A glutamate on a β-strand, next to a helix that presents leucines and a threonine, is the landmark of this site. It belongs to an NADPH-dependent FMN reductase-like domain-containing protein from a Flavobacteriales bacterium, and the binder is a nanobody of 121 residues. Structures and outcomes here are all computed, so every gain, loss or tie is an estimate rather than a measurement.

The target, possibly one domain of the full protein: MKKVVLISTSLSATSKSASLIQSAAEQLKTAELIDLRQLSIPFCDGRKIEDYSKEIQLLFKTIEEADALVFGFPIYCYSISGVLKNFIDIFSHAMNGKRFGICAAAGSKLSYLAIADLHKIMQFQSNAIGVHPAVVADYTDFENDKPSLDIKERIQRMIAEL

The starting nanobody: QVQLQESGGGVVGPGGSLRLACAFSGRTDNLERMAWFRQTPGEERDFVAAIYVIIGATSYGDFVEGRFTITRDNAKNTVNLQMNFLKPEDTADYYCAASESHRWNGPWDYWGQGTQVTVSS

Here is the predicted structure of the unmutated complex.
């Protein structure tokens, strides 16, 4: 049985990407959801993980023990969010060799640029493998603030590849 | 050395809400995870929800389907279970558990005595 850790990186109270990753968590049998709105993650400053707080060290251990990851984020400026980038800057060594899925909220048709950036970052930094399909949703993909049936099916296909 | 006491159980109609609380005391510095389980007579305990005490990571049993929320309250030394949209199938004794193991599938070392939740028409 695979342990999947899902990391929700949006800081918005009304986040669409948080809705996507919540839907993904509900489709998994062994999921743990980490909501970065509830944590105090500092900017990466190049220190070793053991020089950070106990909270950061425990988070590193939780990610390291996961069999697979899912990242939830808004697409900002044609790329991954700064929050997600900083998370990777701190925790990348806990992610070595893992498979990962993508749940991204998009406002533009150039969303593939962000997906390509994340694949590049994870492949070269952590030797991590992004699974297909990536789940990318815009405002039309939500019904009553929940992902549409088509998006839920795409989430299911992503989960099957973890 | 760790004591767990549940409260908040009771009787509610279908679609109703209840909030369970688990107060913990004693030598709690080594606790890593807390959870809620439920049990109907003659059946095995079912996993309801868990939370990592320090990092707040949460997990839920399949039957929860977004209806329940586990939270921690460090000021009151409690872990709470908000239960919404209750169904007759949710009728059970609800138990709080705590673990000193960081492993998600590690043992549950301490248990409360339980609180009854009844969902009736």

Numbering runs sequentially along each chain, with no antibody scheme. The glutamate is target E32, and the helix carries target E55, L58, L59, K61, T62 and E65. The nanobody meets them with CDR2 and CDR3. Each variant is made from, and compared with, the best design so far, which I call the template.

We begin with T58D in CDR2, where the binder's threonine makes a backbone-to-backbone hydrogen bond with target L33. With aspartate installed, the nanobody is predicted to be a far inferior binder. It has no reliable placement on the target, so there are no new contacts to read. A carboxylate may be unwelcome so near target E32, or the backbone pairing may need a β-branched residue.

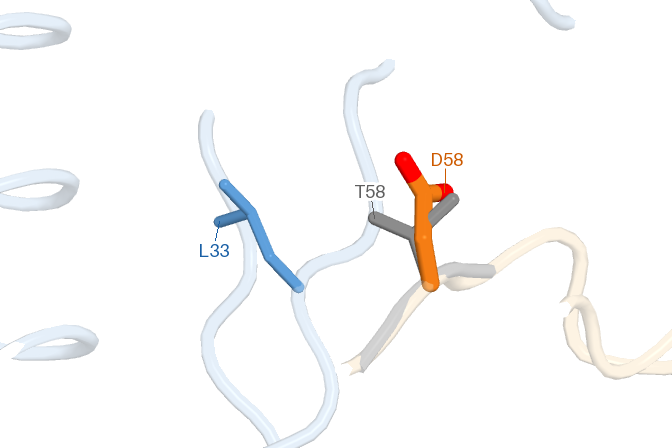
T58D beside target L33, overlaid on the template's pose, with the old side chain gray, the new one orange and target residues blue. Throughout, dashed lines are the polar contacts of just the one model drawn; only those that persist from model to model count as bonds in the text.

I55L alters a CDR2 isoleucine that rests on target L58, L59 and T62. Applied to the template, it strongly disfavors predicted binding, and the complex has no convincing arrangement. Leucine is just as large and about as hydrophobic, so I suspect this patch is sensitive to where the side chain branches.

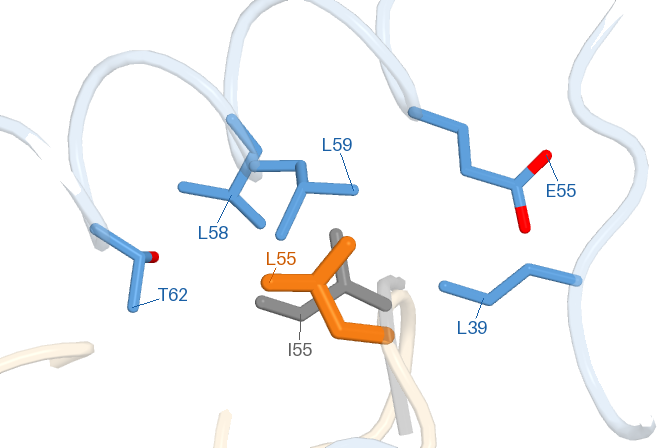
I55L with target L39, E55, L58, L59 and T62.

Next is S59F, at a CDR2 serine that only grazes target A31 and E32. The predicted call is greatly reduced binding. No dependable pose emerges, perhaps because there is too little room for a ring beside the target strand.

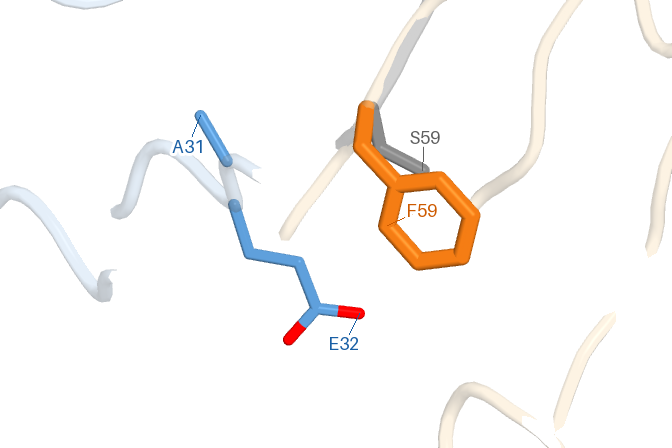
S59F near target A31 and E32, overlaid on the template's pose.

T58E returns to the threonine whose backbone pairs with target L33. The short version: likely much worse binding. The nanobody again finds no settled position. Extra reach does not rescue an acid here, and since glutamate also lacks a β-branch, both explanations remain open.

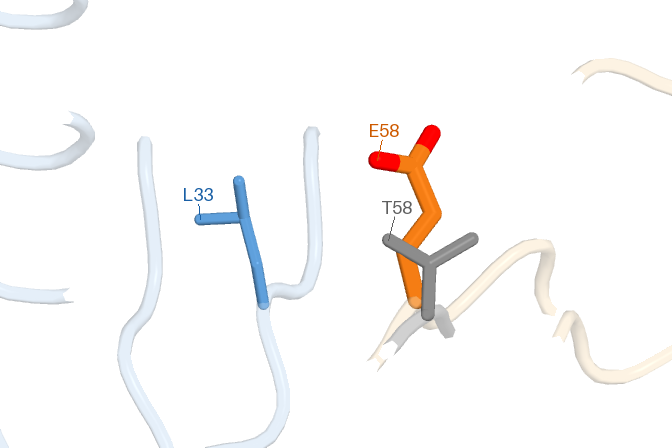
T58E beside target L33.

R103K changes a CDR3 arginine that has no lasting contact with the target. With lysine in place, the model gives a superior binder, and this becomes the template. The lysine brushes target E65, while elsewhere binder D62 forms a salt bridge with target K29. Both side chains are positive, so charge alone cannot be the reason; a small adjustment of the pose may be.

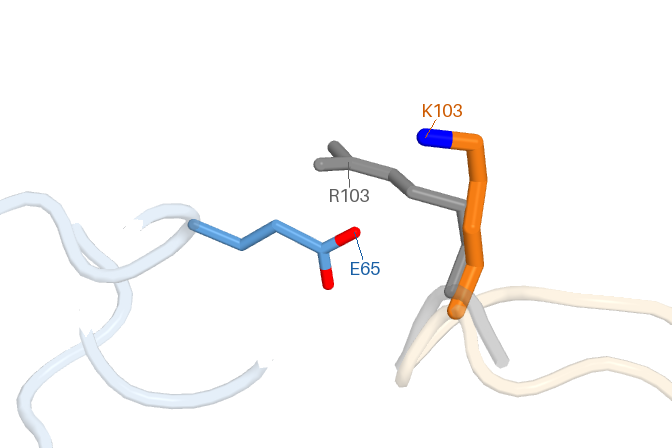
R103K near target E65.

E32Q concerns the binder's own E32, in CDR1, which lies at the edge of contact with target L58. On the new template it disfavors computed binding. Glutamine touches that leucine just as lightly, and the contacts do not explain the loss.

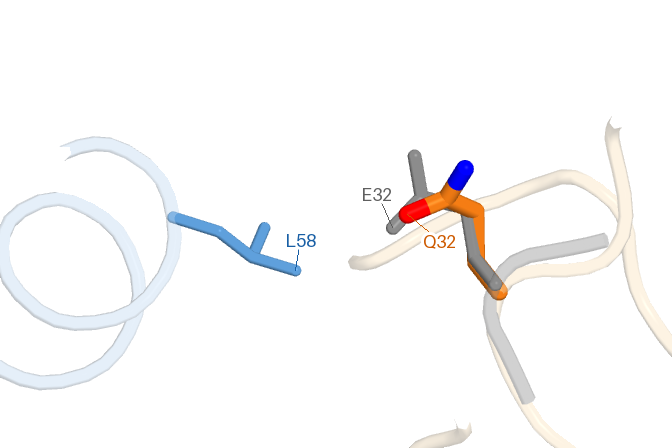
Binder E32Q near target L58.

Y52R replaces a CDR2 tyrosine lying against target E32. The prediction is greatly enhanced binding, and the substitution joins R103K in the template. Arginine keeps the packing, adds a salt bridge to that glutamate and hydrogen-bonds to target T62. Binder A57 settles against target E32 and I34, and binder H102 leaves target L58 and trades its hydrogen bond to T62 for one to E65. The bridge from binder D62 to target K29 disappears. The likely gain is that a carboxylate once covered by a neutral ring now has an opposite charge beside it.

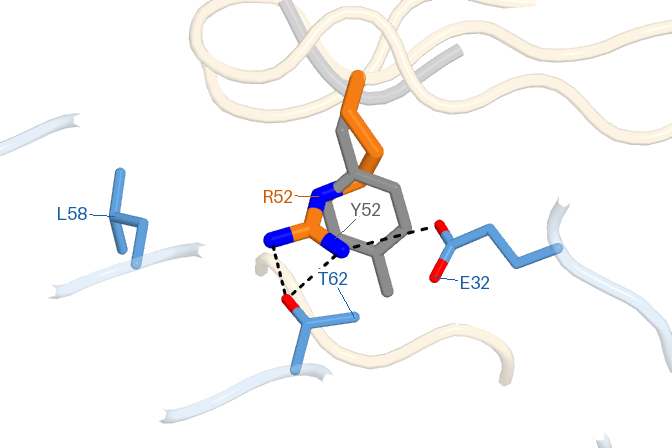
Y52R with target E32, L58 and T62.

H102F takes up that CDR3 histidine, which now leans on target K61 and hydrogen-bonds to E65. In short, binding is likely better, and the template takes the phenylalanine too. The ring covers target L58, K61 and T62, and binder R52 switches from hydrogen bonding with T62 to packing against it. The hydrogen bond to E65 goes, as do a salt bridge from binder K103 to E65 and the contact of binder A57 with target I34. Burying the nonpolar parts of this helix face seems worth more than those interactions.

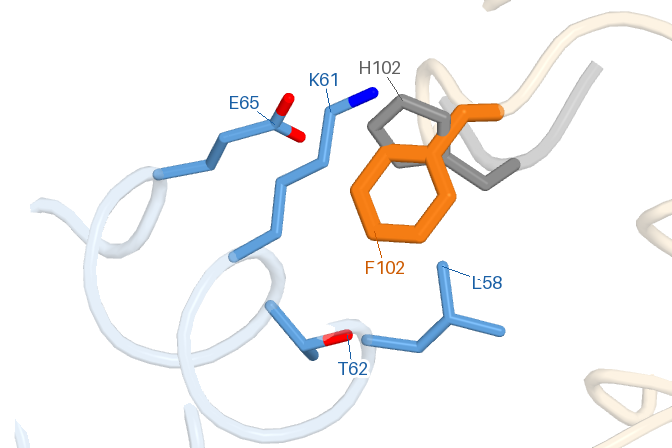
H102F with target L58, K61, T62 and E65.

K103F is made at the lysine, which at this stage only skims target E65. With it installed, we expect an inferior binder. Phenylalanine does make fuller contact with the glutamate, but a nonpolar ring offers a carboxylate little and removes a complementary charge, which probably accounts for the drop.

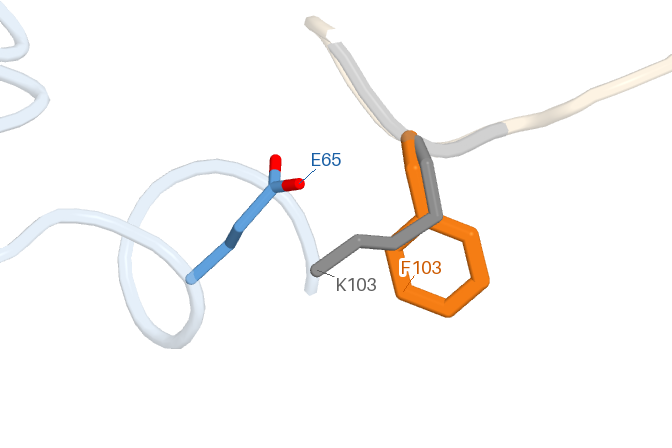
K103F beside target E65.

S59G removes the side chain of a serine that, in the current template, sits against target E32. The substitution is computed to disfavor binding. Glycine retains only a faint contact with target A31. Binder F102 lifts off target L58 and T62, and binder R52 returns to hydrogen bonding with T62. New contacts of binder A57 with target I34 and binder K103 with E65 do not make up for it. The serine may help set the angle at which the nanobody sits.

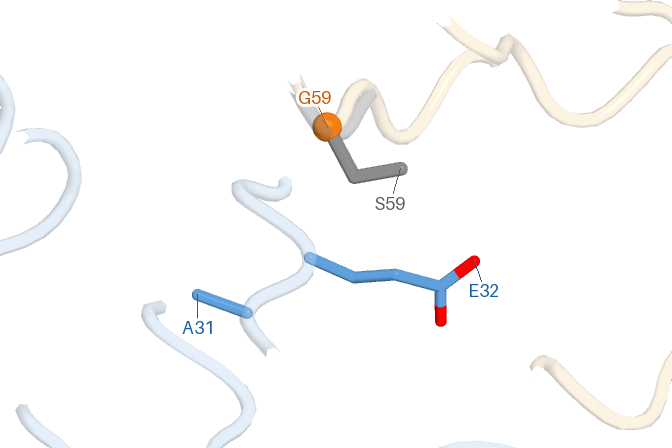
S59G near target A31 and E32.

W104Y tests the CDR3 tryptophan that lies over target K3 and T30. The predicted call is reduced binding. Tyrosine reaches the same residues, but binder F102 loses target L58 and T62, and binder R52 swaps packing on T62 for a hydrogen bond. Binder I54 picks up target K54, and binder A57 picks up I34. I read this as a smaller ring covering less surface and letting the interface shift.

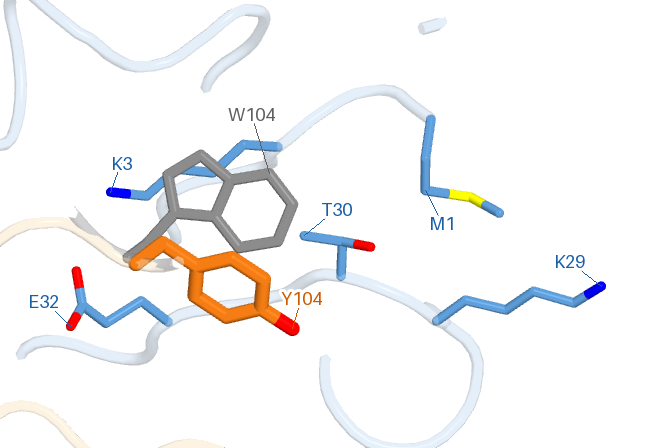
W104Y with target M1, K3, K29, T30 and E32.

T58V exchanges the hydroxyl for a methyl on the threonine that pairs with target L33. The short version: likely no real change in binding, so the template keeps threonine. The backbone hydrogen bond survives, and the hydroxyl appears dispensable. Taken with the two acids, tried on the starting design, this suggests a preference for a neutral, β-branched residue, though it cannot separate charge from shape.

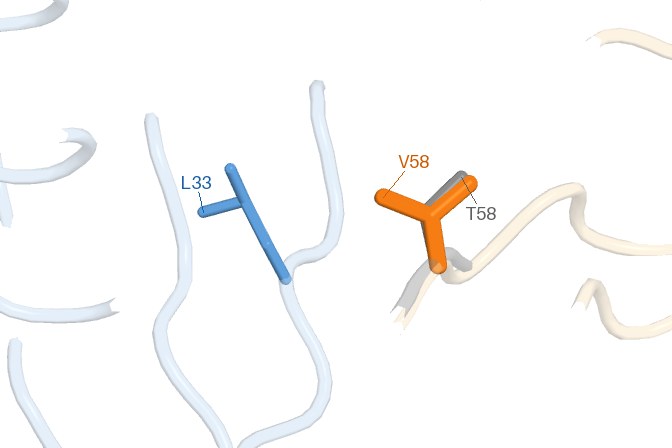
T58V beside target L33.

R52K changes the arginine that bridges to target E32 and packs against both E32 and T62. With lysine there, the predicted binder is an inferior one. The packing and salt bridge at E32 remain, but the contact with T62 becomes a hydrogen bond. A positive charge is apparently only part of the requirement, and the broad, flat guanidinium probably fills the space between strand and helix better.

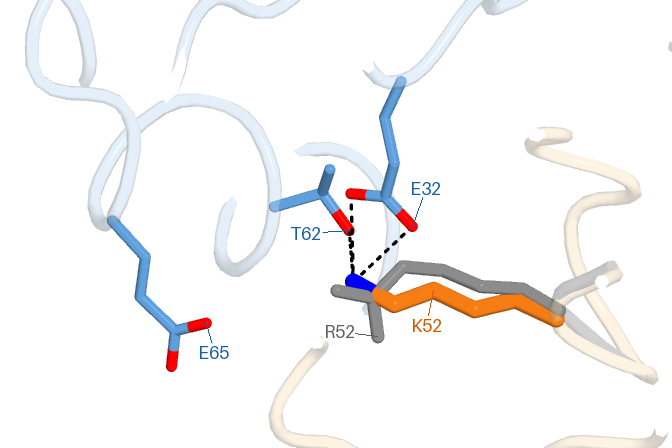
R52K with target E32, T62 and E65.

S59T adds a methyl to the serine resting on target E32. Applied to the template, it disfavors modelled binding. Threonine hydrogen-bonds to the backbone of target A31 instead of packing on E32. Binder R52 and F102 both lose their packing on target T62, although R52 hydrogen-bonds to it, binder A57 reaches target I34 and binder K103 bridges to E65. Even this little extra bulk seems to nudge the nanobody out of its best fit on the helix.

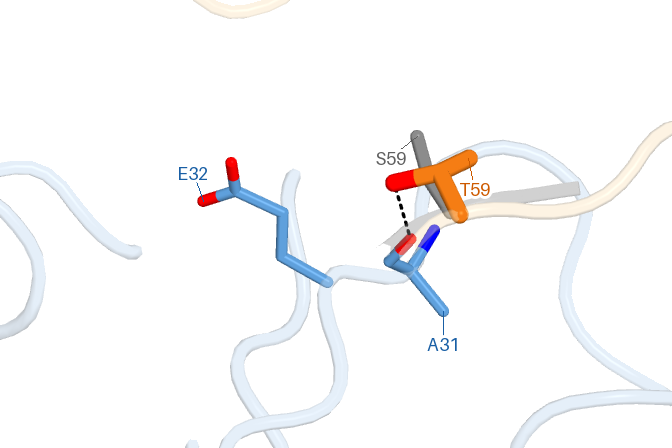
S59T near target A31 and E32.

S59F comes up again, now on a template with three substitutions and with the serine against target E32. The call is a large fall in predicted binding. This time there is a pose to inspect, with the ring on target K29, T30 and A31. Binder R52 hydrogen-bonds to target T62, binder R72 to the backbone of target Q38, and binder K103 bridges to E65, but neither R52 nor F102 packs on T62 any longer. The ring probably finds room only by displacing more valuable contacts.

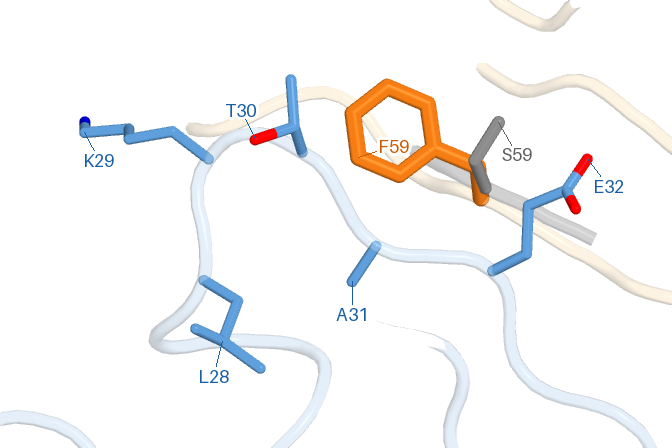
S59F with target L28, K29, T30, A31 and E32.

I55F puts a ring in place of the isoleucine, which now contacts target E55, L58, L59 and T62. In brief, binding is likely much worse. Phenylalanine keeps the leucines and threonine but loses E55. Binder R52 stops packing on T62 and comes close to target K3, a like charge. Together with the leucine result, this points to a patch that suits the shape of isoleucine rather than any hydrophobic group.

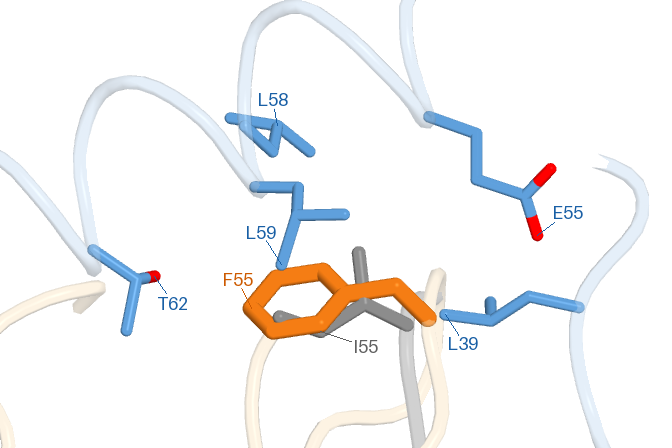
I55F with target L39, E55, L58, L59 and T62.

F102I replaces the ring spanning target L58, K61 and T62 with a branched aliphatic chain. With it installed, the model gives an inferior binder. Isoleucine holds only K61, while binder R52 reverts from packing on T62 to a hydrogen bond and binder A57 regains target I34. Histidine also does less well here, so the position seems to need both the breadth of a ring and a nonpolar surface.

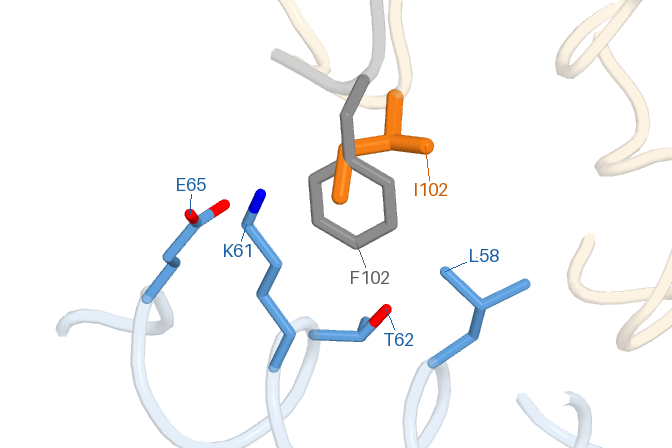
F102I with target L58, K61, T62 and E65.

The best design overall is Y52R+H102F+R103K, with a confidently modelled interface and predicted binding far better than that of the starting nanobody.

Its sequence: QVQLQESGGGVVGPGGSLRLACAFSGRTDNLERMAWFRQTPGEERDFVAAIRVIIGATSYGDFVEGRFTITRDNAKNTVNLQMNFLKPEDTADYYCAASESFKWNGPWDYWGQGTQVTVSS

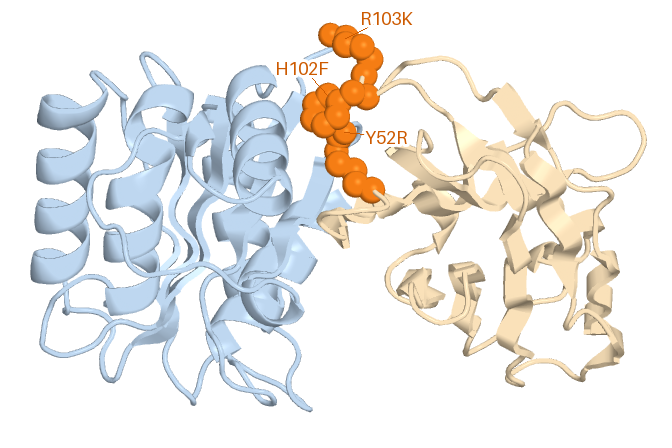
The final complex, with the target pale blue, the binder pale orange and the side chains that differ from the start as orange spheres.

For this target, the predictions favor a binder that grips the strand around E32 and the neighbouring helix together. On the strand side, they favor arginine at binder position 52, pairing with target E32 and reaching across to T62. Position 58 pairs its backbone with target L33 and accepts threonine or valine, while 59 does best as serine. Binder A57 also touches target E32, but it was never varied.

On the helix, they favor isoleucine at binder position 55, against target E55, L58, L59 and T62, and phenylalanine at 102, across L58, K61 and T62. Binder I54, also untested, adds contact with target E55 and L58. At the margins, the preferences are tryptophan at 104 over target K3 and T30, lysine at 103 near target E65, and the binder's original glutamate at 32.

The changes to avoid, by these predictions, are acids at binder 58, leucine or phenylalanine at 55, anything larger or smaller than serine at 59, a smaller ring at 104 and phenylalanine at 103. Several weaker variants gain hydrogen bonds or salt bridges while giving up packing on target T62, so a new polar contact is worth weighing against what it displaces.